# A Nanobody Against a Bacteroidota TIGR02453 Family Protein

The nanobody in this study covered a surface made largely of loops and strands on its target, a TIGR02453 family protein from Bacteroidota. Aromatic side chains clustered there, flanked by lysines and acidic residues.

Target sequence: MDASNIIRFLNELRANNNKNWFDANRKWYEDVKSDFFEFSKKLIIGVSKFDSRINNPDIKDCTYRINRDIRFSNDKSPYKTHFGTFICPQGKKSGFGGYYFHIEPQGGDYLGNHLMAVGAYCPEKDELESIRTEIYDNPEKFIHALKQAKGFTFDESAKLKKNPKSYPADFKYIEYLKYKNYCIEKVLSEKDLQDPNLLEILLDNYKSAHAFNEIINKSIEYIKENA

Starting nanobody: QVQLVETGGGLVQPGGSLKLSCAASGSISSFNLLGWYRQAPGKQRELVATMDREGDTDSEDSVKGRFTISRDNAKNTVYLQMNSLKPEDTAVYYCNAIERGGWLGNYWGQGTQVTVSS

Residues are numbered sequentially along each chain, not by an antibody scheme. All structures and outcomes described here came from computation, and none was measured in an experiment. Each variant was compared with the parent sequence, the best design up to that point.

## D56L

Binder D56, in CDR2, formed a salt bridge with target K125. The leucine variant underperformed in silico, and the model could not place it reliably on the target. Leucine cannot pair with a lysine's charge, which probably explains the setback. The aspartate stayed.

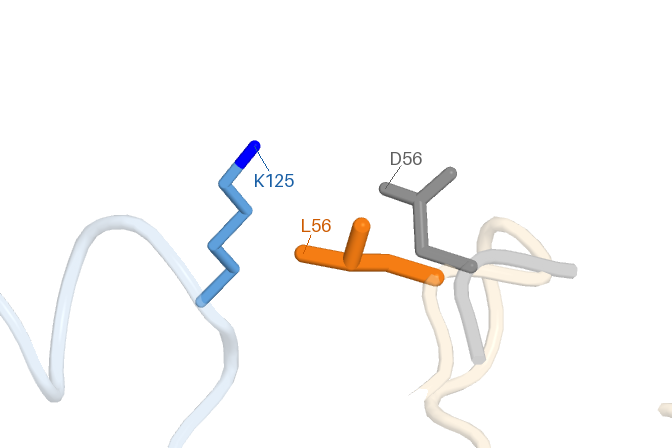
Close-up of D56L with target K125, showing the old side chain in gray, the new one in orange and the target in blue. Dashes in these pictures mark polar contacts in a single prediction; the text counts only contacts that most of the models share.

## W103F

In CDR3, binder W103 lay against target Y100, A117, Y121 and C183, while its backbone hydrogen-bonded to Y110. Phenylalanine left predicted binding essentially unchanged. It kept those contacts and also touched target F86, suggesting that a smaller aromatic ring could do the same job. The parent sequence retained tryptophan.

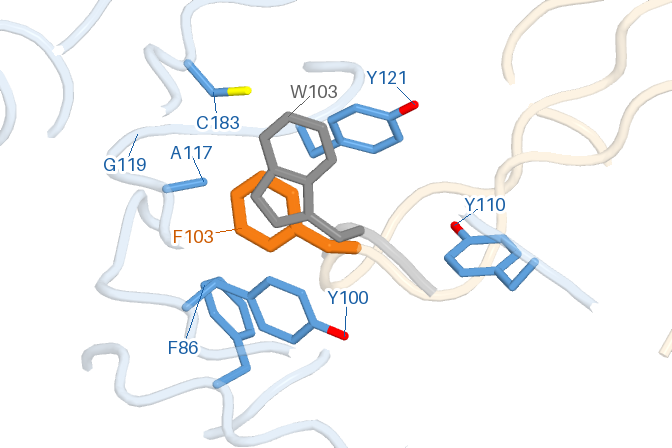
W103F among target F86, Y100, Y110, A117, Y121 and C183.

## R100Y

Binder R100, also in CDR3, made salt bridges with target E124 and E127, hydrogen-bonded to the S94 backbone and rested on G95, but sat near the like charge of K224. With tyrosine here, the nanobody was predicted to bind more tightly.

The new residue kept the S94 bond, lay across target S94, G95, P123, E124 and E127, and hydrogen-bonded to both E127 and K224. A tyrosine hydroxyl can donate and accept hydrogen bonds, so it suits a spot between opposite charges. Broader packing and relief of repulsion apparently outweighed the lost salt bridges. R100Y entered the parent sequence.

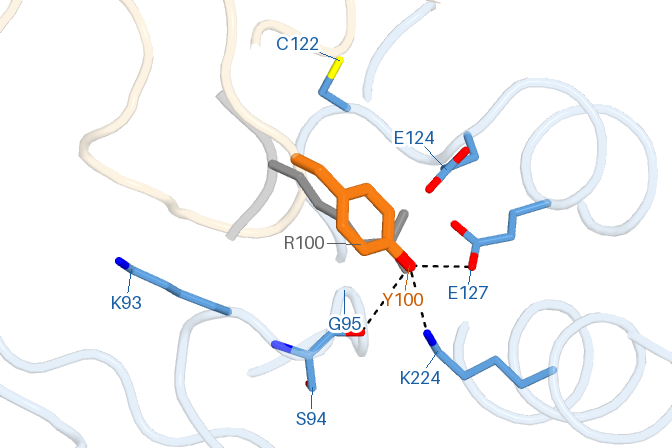
R100Y with target S94, G95, E124, E127 and K224.

## D52N

Binder D52, in CDR2, only grazed target K125. Yet the asparagine variant was much less likely to bind, by the model, and had no dependable bound structure. So slight a contact does not explain the result, although the charge may have attracted K125 at a distance or helped organize CDR2. The substitution was dropped.

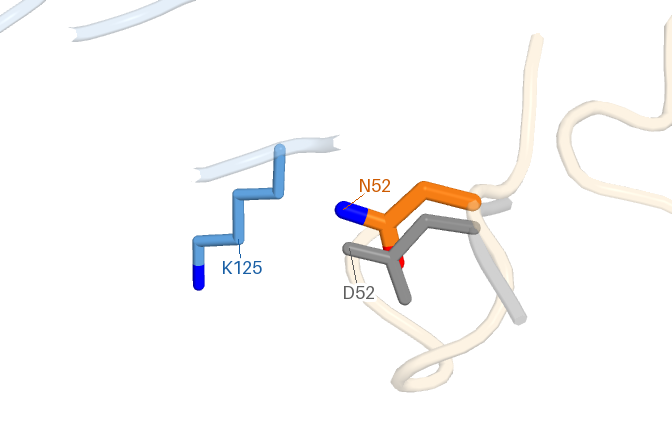
D52N near target K125.

## L104F

Binder L104, in CDR3, nestled against target Y64, H82 and Y110. Replacing it with phenylalanine weakened predicted binding. The ring touched target Y64 and Y100 but no longer H82. Although its backbone hydrogen-bonded to Y110, binder N106 lost its own backbone bond there. The bulkier side chain may have displaced the loop, and leucine remained.

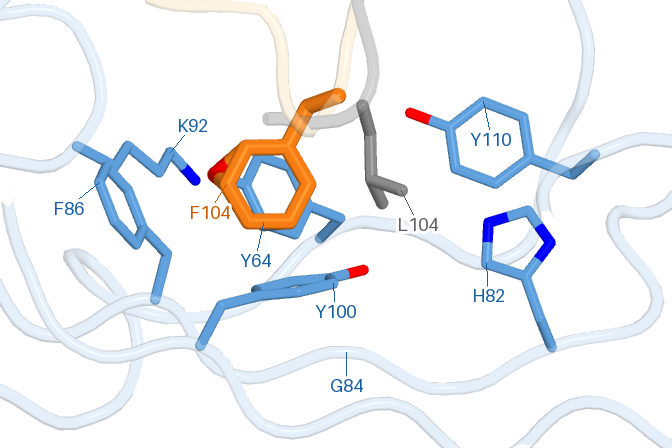
L104F with target Y64, H82, Y100 and Y110.

## L104R

Arginine was then tried in place of the same leucine, beside target Y64, H82 and Y110. This variant underperformed by a wide margin in silico. The side chain left Y64 and H82 for target L111 and Y121, and binder Q1 and Q3 lost hydrogen bonds to target R68 and N74. A long, charged residue probably could not settle where leucine had, and it was not kept.

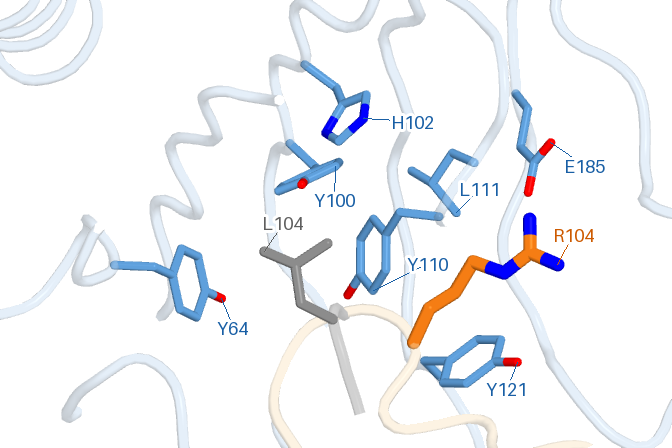
L104R with target Y64, Y110, L111 and Y121.

## Y100L

Binder Y100 covered the target's surface around G95 and P123 and hydrogen-bonded to S94, E127 and K224. Leucine made binding far less likely, by the model, which found no convincing placement for the nanobody. Lacking both the flat ring and the hydroxyl, it presumably offered little to these polar neighbours. Tyrosine stayed.

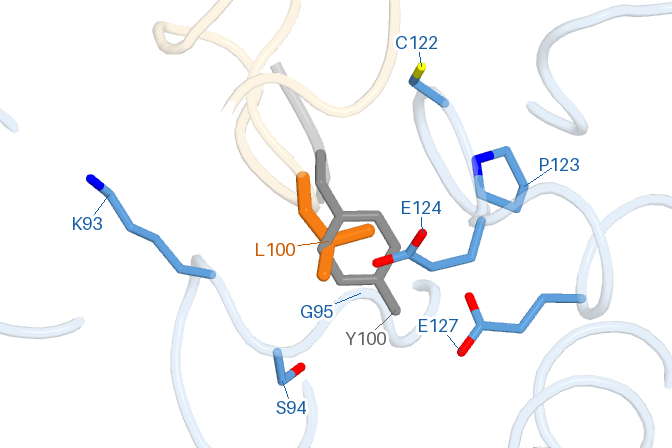
Y100L with target S94, G95, P123, E124 and E127.

## L104Q

Glutamine next replaced binder L104, the leucine touching target Y64, H82 and Y110. The variant outperformed the parent sequence in silico. Q104 still packed against Y64, and its amide hydrogen-bonded to target H82 and Y100. Despite its aromatic lining, this pocket has polar groups, which a neutral residue of moderate size seemed to satisfy better than leucine, phenylalanine or arginine. L104Q was carried forward alongside R100Y.

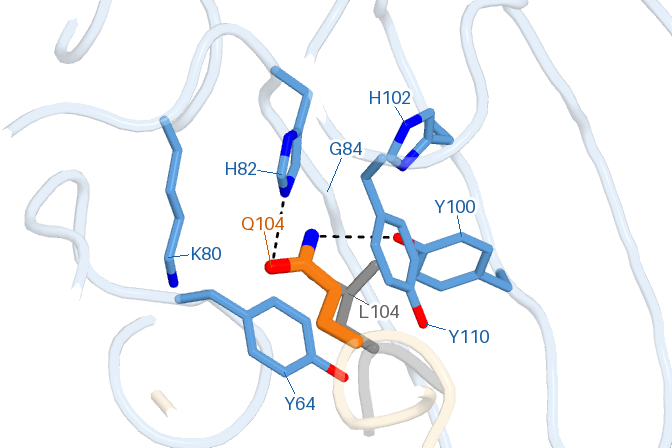
L104Q with target Y64, H82, Y100 and Y110.

## G102Y

Binder G102, in CDR3, made only glancing contact with target Y110 and Y121. The tyrosine variant was predicted to bind more weakly. Its ring reached target Y64, K92 and K93, while binder Y100 no longer packed against target S94. The added contacts may not have repaid the loss of glycine's backbone freedom, and the parent sequence kept G102.

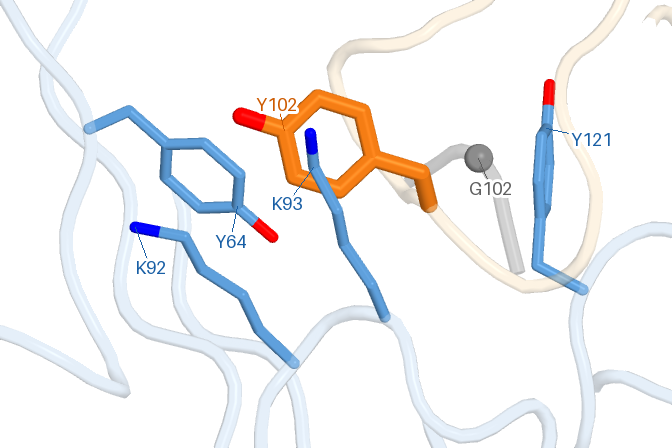
G102Y with target Y64, K92, K93 and Y121.

## N32I

In CDR1, binder N32 hydrogen-bonded to the backbone of target C122 and P123 and touched C122 and E124. Isoleucine sharply weakened predicted binding. It preserved the packing but could not make those hydrogen bonds, and the backbone bond between binder G101 and target Y121 also disappeared. The asparagine, which was retained, probably anchored this target loop beside CDR3.

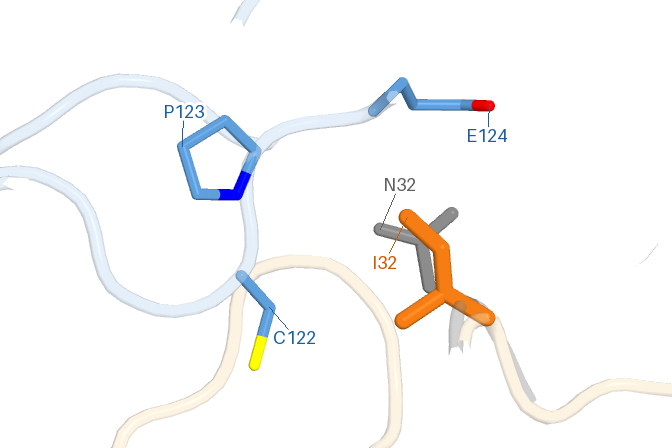
N32I with target C122, P123 and E124.

## I98Q

Binder I98, near the start of CDR3, leaned on target Y121 and C122. With glutamine, the nanobody was more likely to bind, by the model. Q98 touched the same residues. Elsewhere, binder Q1 gained a backbone hydrogen bond to target D69, and binder L33 lost contact with C122. These shifts do not clearly explain the improvement. I98Q joined the parent sequence.

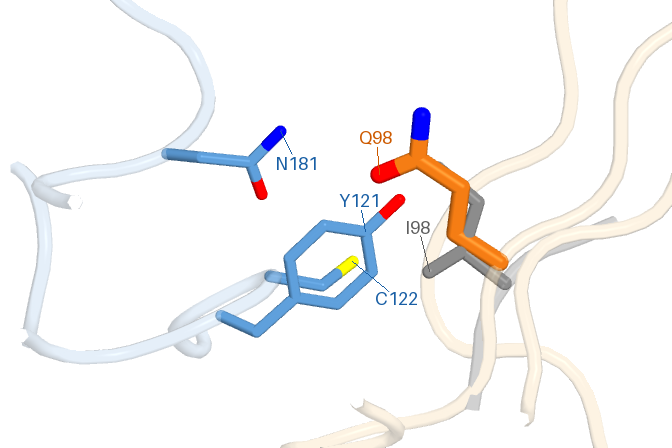
I98Q with target Y121, C122 and N181.

## W103F on the updated parent sequence

Binder W103 now contacted target F86 as well as Y100, A117, Y121 and C183. The phenylalanine variant performed about equally in silico. It gave up Y121 but held the other contacts and the backbone bond to Y110, again suggesting that either ring sufficed. Tryptophan remained.

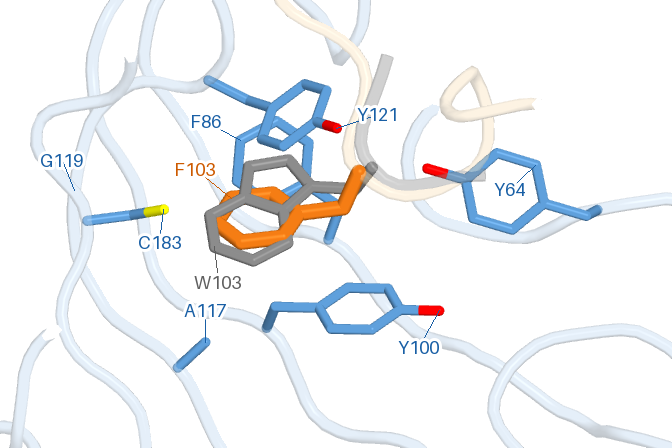
W103F with target F86, Y100, A117, Y121 and C183.

## Y100E

Glutamate replaced binder Y100, whose hydrogen-bond partners were target S94, E127 and K224. The variant was predicted to bind far more weakly. E100 still touched target G95 and E124, but lost those hydrogen bonds and placed a negative charge near E124 and E127. Further along CDR3, binder Q104 and G105 lost bonds to target H82 and Y110. Repulsion was a likely cause, and the substitution was discarded.

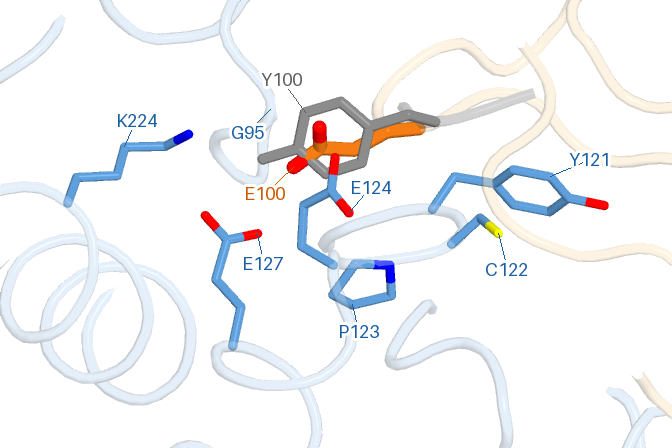
Y100E with target G95, E124, E127 and K224.

## Q104P

Binder Q104 packed against target Y64 and hydrogen-bonded to target H82 and Y100. Proline underperformed in silico. It touched target Y100 and Y110 and made a backbone bond to Y110, but the amide's hydrogen bonds were gone, as were backbone bonds from binder W103 and N106 to Y110. The rigid ring probably reshaped the loop as well as removing its polar fit. Glutamine stayed.

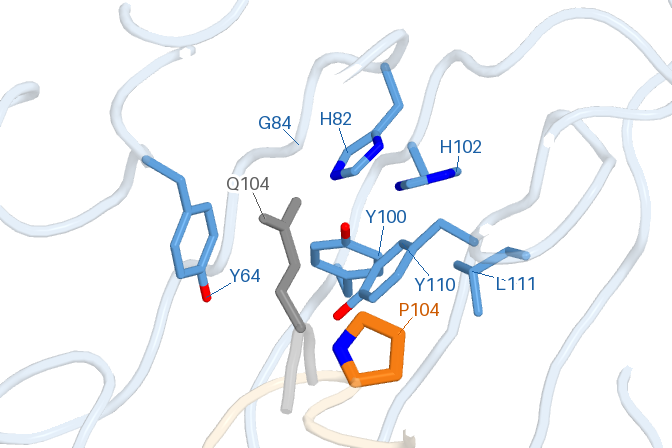
Q104P with target Y64, H82, Y100 and Y110.

## The final design

The best design overall carried I98Q+R100Y+L104Q, all in CDR3. It far outperformed the starting nanobody in silico, and its interface was modelled with confidence.

Final nanobody: QVQLVETGGGLVQPGGSLKLSCAASGSISSFNLLGWYRQAPGKQRELVATMDREGDTDSEDSVKGRFTISRDNAKNTVYLQMNSLKPEDTAVYYCNAQEYGGWQGNYWGQGTQVTVSS

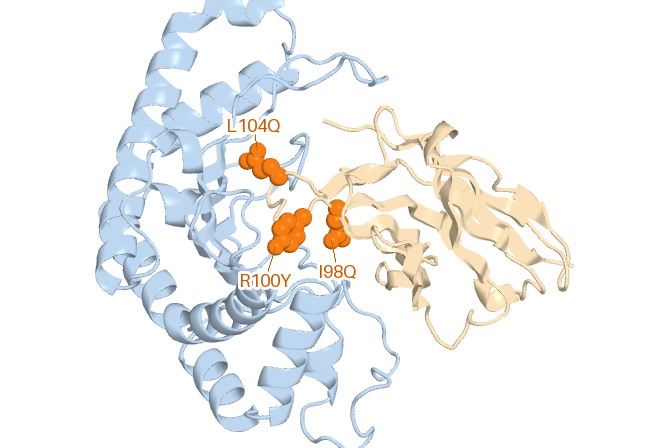
The final complex, with the target in pale blue, the binder in pale orange and the side chains that differ from the start as orange spheres.

## What this target wants from a binder

The predictions favored a CDR3 that combined aromatic packing with neutral hydrogen-bonding groups. Binder position 100 did best with tyrosine, bridging target E127 and K224. Position 103 accepted tryptophan or phenylalanine against target F86, Y100, A117 and C183. Position 104 preferred glutamine, bonded to target H82 and Y100. Glutamine was also favored at 98, for unclear reasons.

Outside CDR3, the model favored keeping binder N32 against the backbone of target C122 and P123, and the acidic D52 and D56 near target K125. It disfavored removing those polar groups, placing leucine or glutamate at 100, exchanging G102 for a bulky tyrosine, and putting a large, charged or rigid residue at 104.